# Mutating a minibinder against a DUF3347 domain-containing protein

The target is a DUF3347 domain-containing protein.

Target sequence: MKKLKMSIATMLLLAVSFINAQEKEKMKMDHKMDHGKMMDMNSDAKAEAILNDYFSLKNALVADDTKKAAQEGTKLVASLKAFDTSSYTKEQQEELADIIEDATEHAEHIAESAIDHQREHFKTLSKDITDMVAITGTKNTLYQQFCPMYDKGSAWLSTNNEIRNPYYGSRMLKCGKVQKTIQ

Starting binder sequence: QEPITEEELARYRELERIFEEFKENELPETFRKGDGEFTEEERAEFLEAMAPYWDDFEEFARLDEKLRRAQ

Here is the predicted structure of the unmutated complex.
């Protein structure tokens, strides 16, 4: 009982100090962020999870791998459904909800389709992910890339400026050019 | 969503003709029919031939998207 009483009191004093230190560091981070780009860490982490699953799907399509693309489509559905918009403005939440709903539908079709239909859905999915990034921002530099030959022109995002086309795969792997760098 | 203008539609049709003629002239028949890949040499020649049209094809894609959304 004597040791327990001392430990509880000491732990409470340390906890108060720890809480104050955490609050002070959190306030410094808030002062560094722009008002229009202030995001909670969970939202950033979930947007990055969506991007990672999108890139895995893209890479499967680059490799002409229908089965892998379907698996990555299923993972992307899960990360899209886990996205939390609560830290964004009301207007941004409305835009993100529409974007996520549309992206989820396309990812669901990719998970259940052969490669030709996966690529058809990937075009619109890529637009949705680009629109999401315009609101959420991104941790890493992204390259918006474009090939004019698929479906009268189709874009995608990549973490690499090298062109590896997800719509044609091996048939026309180098069809593309960087249109825009997103930082 | 903004509606497509008459000027934009006329430009779209001009670009569509340019795009279709480019494909007819530069894509191997086997690729257009979905039967095969480019050889490495054919791919290099095609990408080089496409370079001067790049801005036109980007404009075509933008107008095509606008037209699809207007429907």
């Amino acid at each position: 009982m004597k040791k327990l009483k001392m430990s509880i009191a000491t732990m409470l004093l340390l906890a108060v100090s720890f809480i104050n230190a955490q609050e002070k560091e959190k306030m410094k981070m808030d002062h560094k962020m722009d008002h229009g780009k202030m995001m909670d860490m969970n939202s950033d982490a979930k947007a990055e999870a969506i991007l990672n699953d999108y890139f895995s799907l893209k890479n499967a399509l680059v490799a002409d791998d229908t089965k892998k693309a379907a698996q990555e489509g299923t993972k992307l559905v899960a990360s899209l459904k886990a996205f939390d918009t609560s830290s964004y403005t009301k207007e941004q939440q409305e835009e993100l909800a529409d974007i996520i709903e549309d992206a989820t539908e396309h990812a669901e079709h990719i998970a259940e389709s052969a490669i030709d239909h996966q690529r058809e859905h990937f075009k619109t999915l890529s637009k949705d992910i680009t629109d999401m990034v315009a609101i959420t921002g991104t941790k890493n530099t992204l390259y918006q890339q474009f090939c004019p030959m698929y479906d009268k022109g189709s874009a995608w995002l990549s973490t690499n400026n090298e062109i590896r086309n997800p719509y044609y795969g091996s048939r026309m792997l180098k069809c593309g050019k960087v249109q825009k760098t997103i930082q | 969503q903004e509606p497509i203008t008459e000027e934009e539609l006329a430009r779209y049709r001009e670009l569509e003709r340019i795009f279709e003629e480019f494909k007819e002239n530069e894509l191997p028949e086997t690729f257009r029919k979905g039967d095969g890949e480019f050889t490495e040499e054919e791919r290099a020649e095609f990408l080089e031939a496409m370079a001067p049209y790049w801005d036109d094809f980007e404009e075509f894609a933008r107008l095509d998207e606008k037209l699809r959304r207007a429907q």

Every structure and binding effect described here is a computed prediction, and none has been measured.

## F19I + F31Y + A61I

Q: In the starting binder, our current lead, F19 rests on target P148 and M149, F31 on target Y168, R171 and M172, and A61 on target F146. What is the predicted verdict on F19I + F31Y + A61I: tighter, looser or the same?

A: Much looser, with no reliable bound structure. Branched isoleucines or the added hydroxyl may fit these packing sites poorly, but their effects can't be separated.

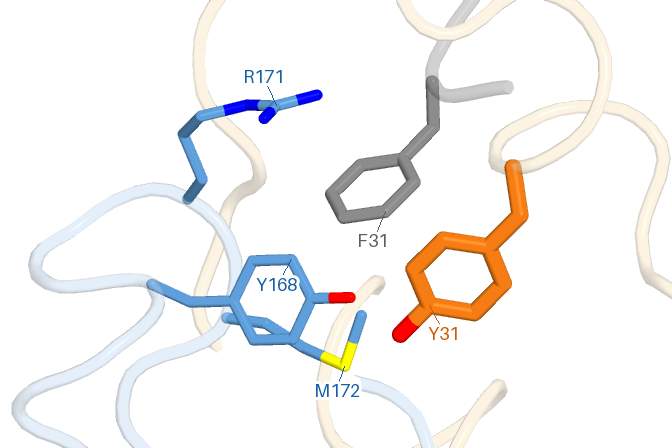
F31Y overlaid on the lead's pose beside target Y168, R171 and M172, with the old side chain gray, the new one orange and target residues blue. Dashes in these pictures mark polar contacts in a single prediction; the description keeps to bonds found in a majority of the models.

## G36Q + W54H

Q: The binder's loop residue G36 grazes target R171, while W54 in helix 3 lies against target F146, P148, G176 and K177. Does G36Q + W54H reduce predicted binding?

A: Yes, sharply, and no convincing complex emerges. The smaller, more polar histidine probably can't cover tryptophan's patch, though losing a flexible glycine may also matter.

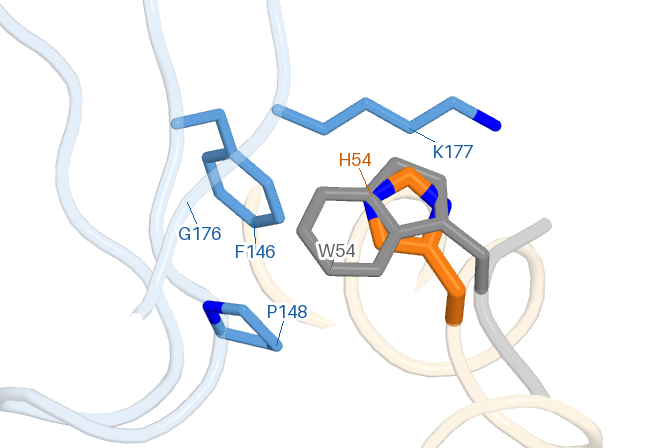
W54H overlaid on the lead's pose, with target F146, P148, G176 and K177.

## F19M + E65L

Q: Binder F19 in helix 1 sits on target P148 and M149, and binder E65 forms a salt bridge with target K127. If I drop F19M + E65L, would I miss a better predicted binder?

A: No, it is modelled to bind about the same, so the lead stays. M19 only brushes target P148, and L65 lies along target K123 and K127. The binder shifts, gaining a salt bridge from its E40 to target K174 while its F31 leaves target Y168 and R171. Such gains and losses may cancel.

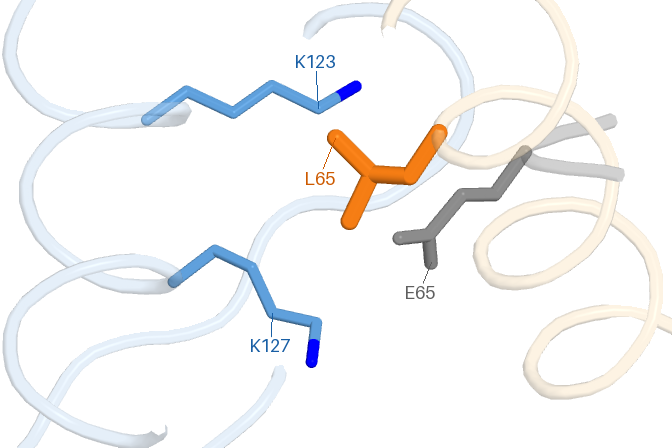
E65L with target K123 and K127.

## F22L + R68I

Q: Binder F22 touches target M149. Binder R68 makes a salt bridge and a hydrogen bond with target D151, but sits near the like charge of target K123. Is F22L + R68I predicted to be tighter, looser or the same?

A: Far looser, with no dependable placement on the target. Less coverage of M149 could contribute, as could putting a greasy isoleucine among charges.

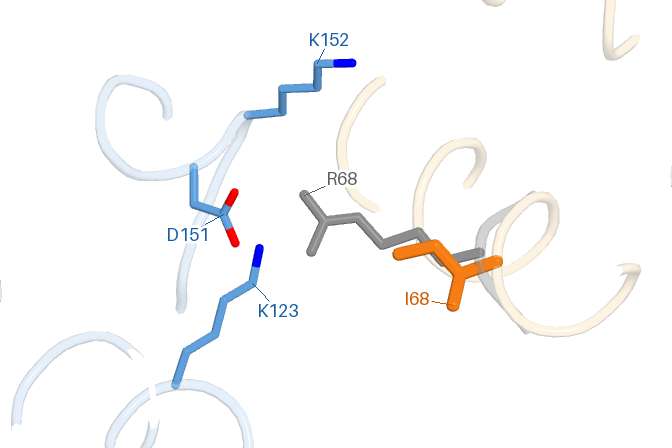
R68I overlaid on the lead's pose, with target K123, D151 and K152.

## K23L + E37I

Q: Binder K23 just reaches target M149. In the binder's loop, E37 hydrogen-bonds to target S170 and leans on target R171. Does K23L + E37I weaken modelled binding?

A: Yes, greatly, leaving the bound arrangement uncertain. Isoleucine's side chain can't make that hydrogen bond, but F19M + E65L loses it without a net cost, so the bond is probably not the whole explanation.

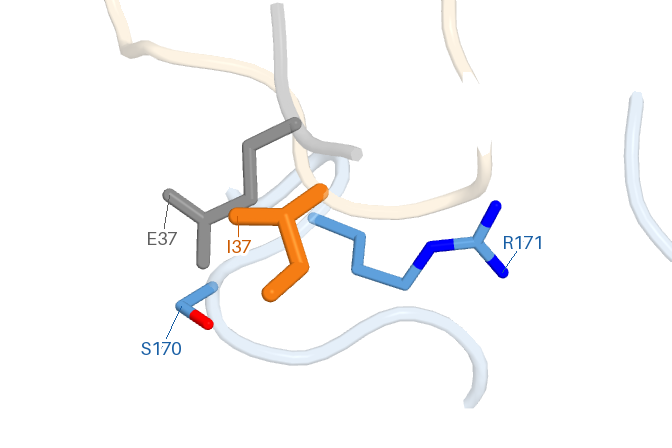
E37I overlaid on the lead's pose, with target S170 and R171.

## G34W + L47F + R68Y

Q: Binder G34 skims target R171, L47 meets target K174, and R68 pairs with target D151. I'm tempted to skip G34W + L47F + R68Y. Would that cost me a better binder?

A: No, predicted binding falls steeply, and no trustworthy complex forms. The new aromatic rings may crowd the interface or distort the loop, though none is tested alone.

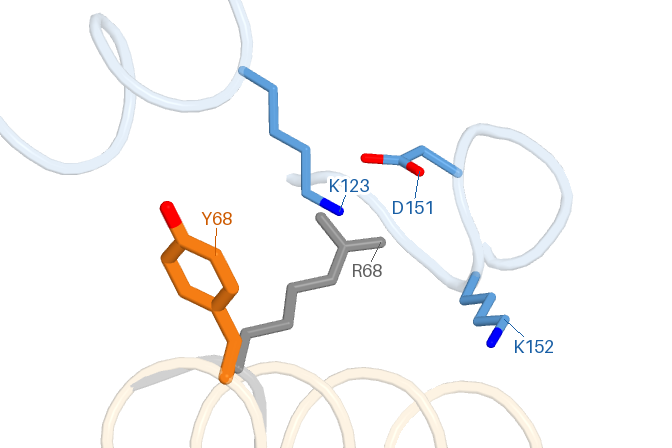
R68Y overlaid on the lead's pose, with target K123, D151 and K152.

## E37Q + L47Y + F57Y

Q: Binder E37 bonds to target S170, L47 touches target K174, and F57 in helix 3 covers target P148 and M149. What's the computed verdict on E37Q + L47Y + F57Y: tighter, looser or unchanged?

A: Much looser, without a credible pose. A hydroxyl at 57 may be costly against nonpolar proline and methionine. A ring at 47 is also suspect, since both mutants carrying one fare badly.

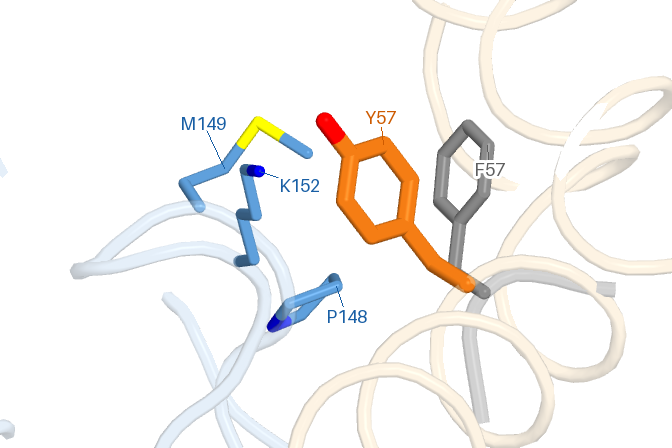
F57Y overlaid on the lead's pose, with target P148, M149 and K152.

## L27Y + R43K

Q: The binder's loop residue L27 makes glancing contact with target M172, and R43 in helix 3 rests on target K174. Does L27Y + R43K reduce predicted binding?

A: No, it increases it, and this mutant becomes the current lead. Y27 settles on target M149, and K43 hydrogen-bonds to the backbone of target S170, although binder E37 no longer packs against that serine. Either new contact could explain the gain.

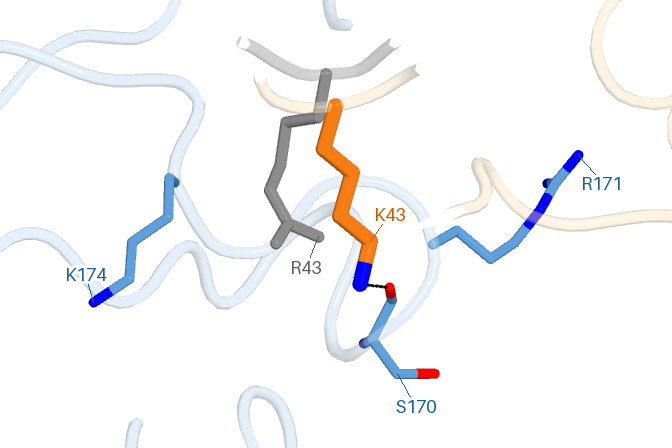
R43K with target S170, R171 and K174.

## F38S + R68E

Q: The binder's loop residue F38 lies on target M172, and R68 still pairs with target D151 near target K123. I'm tempted to leave out F38S + R68E. Would I miss a better binder?

A: Yes, keep it: it is predicted to bind better and becomes the current lead. Neither S38 nor E68 touches the target consistently, so new contacts don't explain the gain. Removing the repulsion from target K123 is one possibility.

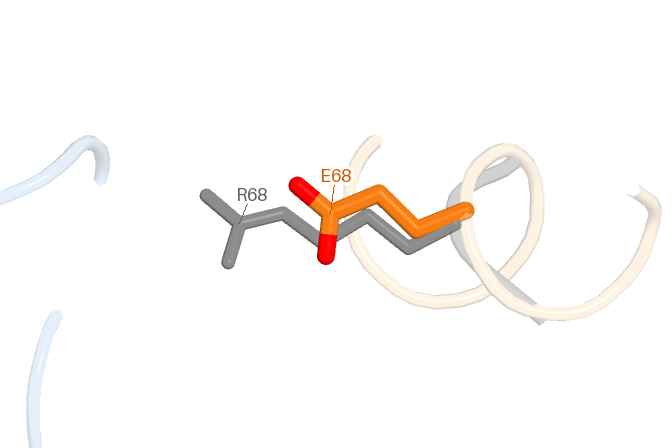
R68E, with the previous binder overlaid on the new pose and no target residue near enough to draw.

## F31T + A49H + F57I

Q: Binder F31 in helix 2 nestles against target Y168, R171 and M172. Binder A49 has no lasting contact, and F57 covers target P148 and M149. Is F31T + A49H + F57I expected to be tighter, looser or the same?

A: Far looser, and the binder has no well-defined position. Replacing both rings with smaller, branched side chains probably strips packing from separate parts of the interface.

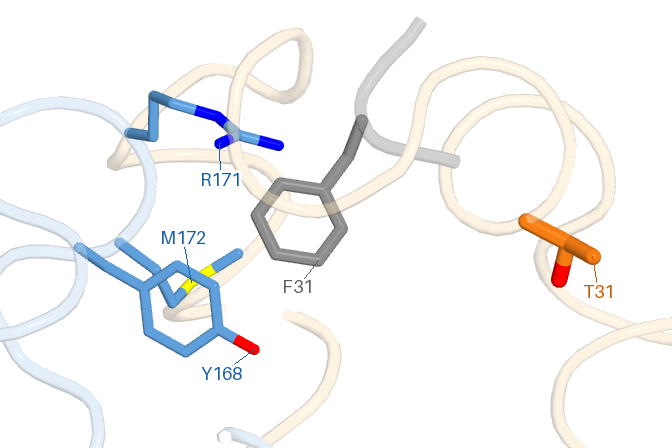
F31T overlaid on the lead's pose, with target Y168, R171 and M172.

## E45G + F57L

Q: In the binder's helix 3, E45 has no regular partner on the target, while F57 spans target P148 and M149. Does E45G + F57L lower predicted affinity?

A: Yes, by a lot. L57 keeps P148 but loses M149, and binder E58 loses its hydrogen bond to target Q179. Leucine may be too small here, and glycine may destabilize the helix even without touching the target.

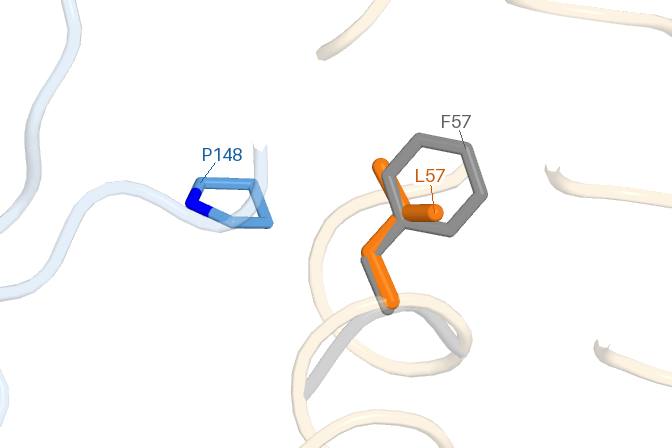
F57L beside target P148, with the lead overlaid on the new pose.

## K43I + E58V

Q: Binder K43 bonds to the backbone of target S170 and lies along target R171 and M172. Binder E58 touches target F146 and hydrogen-bonds to target Q179. Would discarding K43I + E58V mean missing a better binder?

A: No, modelled binding declines sharply. The binder shifts, with I43 touching only target M172 and V58 only target F146. Short, branched side chains probably lack the reach these sites need, and neither can hydrogen-bond.

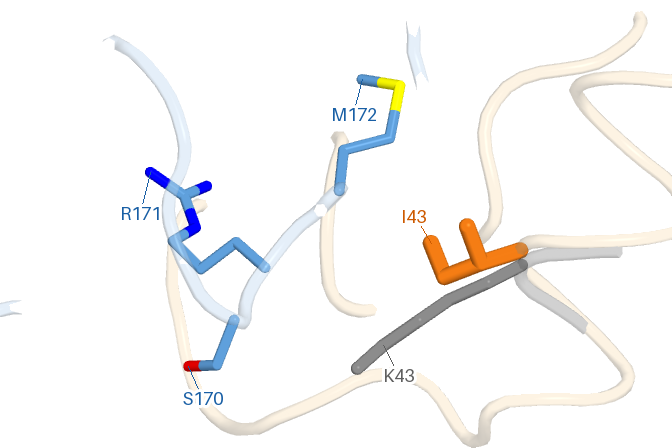
K43I with target S170, R171 and M172.

## Y27W + E48T + E58I

Q: Binder Y27 rests on target M149, E48 makes no persistent contact, and E58 engages target F146 and Q179. What's the prediction for Y27W + E48T + E58I: tighter, looser or the same?

A: Much looser, with no reliable complex to inspect. Like valine, isoleucine at 58 can't bond to Q179, which may contribute. So may tryptophan's bulk or threonine's weak preference for helices.

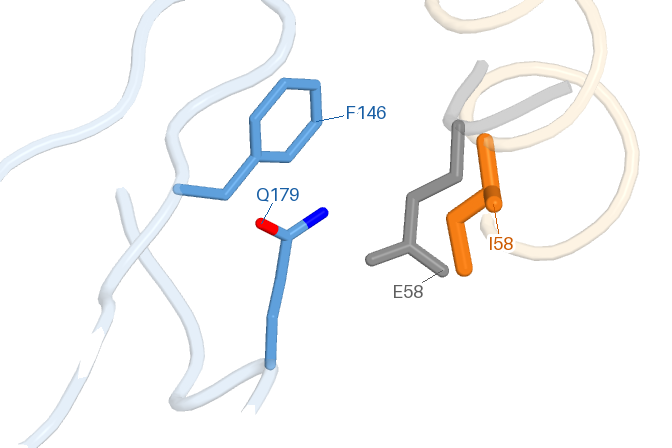
E58I overlaid on the lead's pose, with target F146 and Q179.

## F19L + E58R + A61P

Q: Binder F19 now touches target M149. Binder E58 and A61 both meet target F146, and E58 also bonds to target Q179. Does F19L + E58R + A61P reduce computed binding?

A: Yes, severely, and no clear binding mode remains. Proline likely disrupts helix 3 where it faces F146, though the charge reversal and the lost ring could add to the damage.

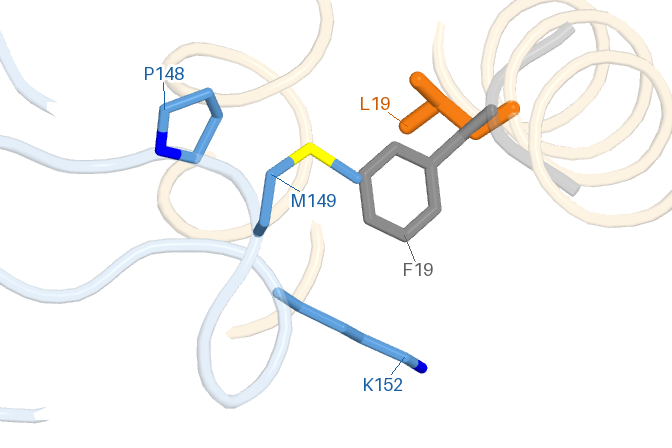
F19L overlaid on the lead's pose, with target P148, M149 and K152.

## K23M + G36E

Q: In the current lead, K23 lies against target M149, and G36 has no stable contact. I'm inclined to drop K23M + G36E. Would I lose a better binder?

A: No, predicted binding is far weaker. M23 still touches M149, and E36 finds no steady partner. Elsewhere, binder Y27 leaves target M149, F31 leaves target Y168, and E65 loses its salt bridge to target K127. The loop may need glycine's flexibility, which would also fit the mutant carrying G36Q.

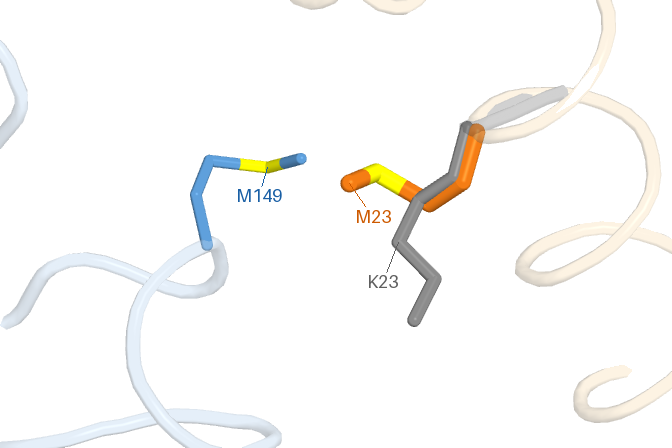
K23M beside target M149, with the lead overlaid on the new pose.

## Y27L + S38F + K43M

Q: Binder Y27 sits on target M149, S38 has no consistent contact, and K43 engages target S170, R171 and M172. Y27L + S38F + K43M restores the starting residues at 27 and 38 and removes the charge at 43. Is predicted binding tighter, looser or the same?

A: Tighter, making this the current lead. In a shifted pose, L27 meets target M149, F38 covers target M172 and bonds backbone to backbone with target R171, and M43 lies across target M172, K174 and C175.

Binder G36 and E37 gain hydrogen bonds to target R171 and S170, respectively, while binder F22 and L47 give up some packing. Flexible, nonpolar methionine may suit this sulfur-rich patch and let the loop settle, but the three mutations can't be credited separately.

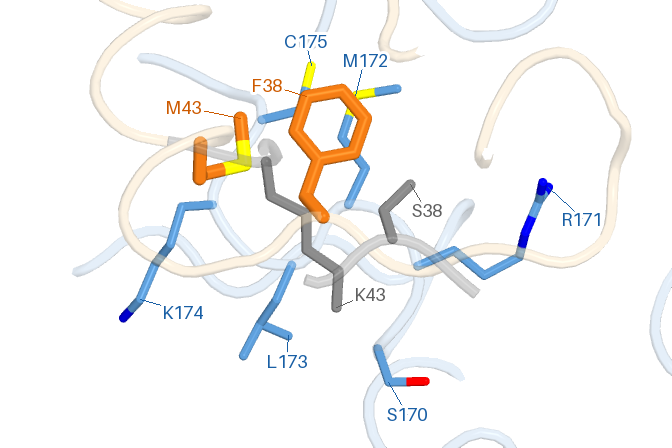
K43M and S38F with target S170, R171, M172, L173, K174 and C175.

## The best design: R43M + R68E

That last mutant is the best overall, and it is predicted to bind far better than the starting design. Because positions 27 and 38 have reverted, it differs from the start only by R43M + R68E.

Final binder sequence: QEPITEEELARYRELERIFEEFKENELPETFRKGDGEFTEEEMAEFLEAMAPYWDDFEEFARLDEKLERAQ

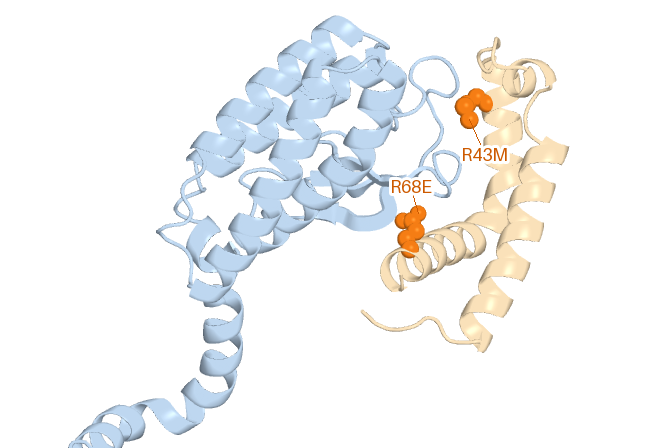
The final complex, with the target pale blue, the binder pale orange and the side chains changed by R43M + R68E as orange spheres.

## What this target wants from a binder

The predictions favor broad nonpolar cover over target F146, P148 and M149. Binder W54 and F57 supply aromatic rings there, supported by F19, L27, F46, M50 and the small A61. Methionine at 19 is tolerated alongside E65L.

Along the target stretch from Y168 to C175, they favor phenylalanine at binder position 31, a hydrogen-bonding loop of G36, E37 and F38, and a long, unbranched side chain at 43, methionine in the best design. The ring at 38 appears optional, since serine also occurs in an improved mutant.

Polar contacts complete the modelled interface: binder Y12 and D64 with target K152, binder E58 with target Q179, and binder E65 with target K127. At binder position 68, the favored designs carry glutamate and do without the salt bridge to target D151.

Every mutant combines mutations, so the warnings are inferences. The predictions argue against shrinking the binder's rings at 31, 54 and 57, adding a ring at 47, placing short, branched side chains at 43 or 58, replacing G36, and putting glycine or proline into helix 3.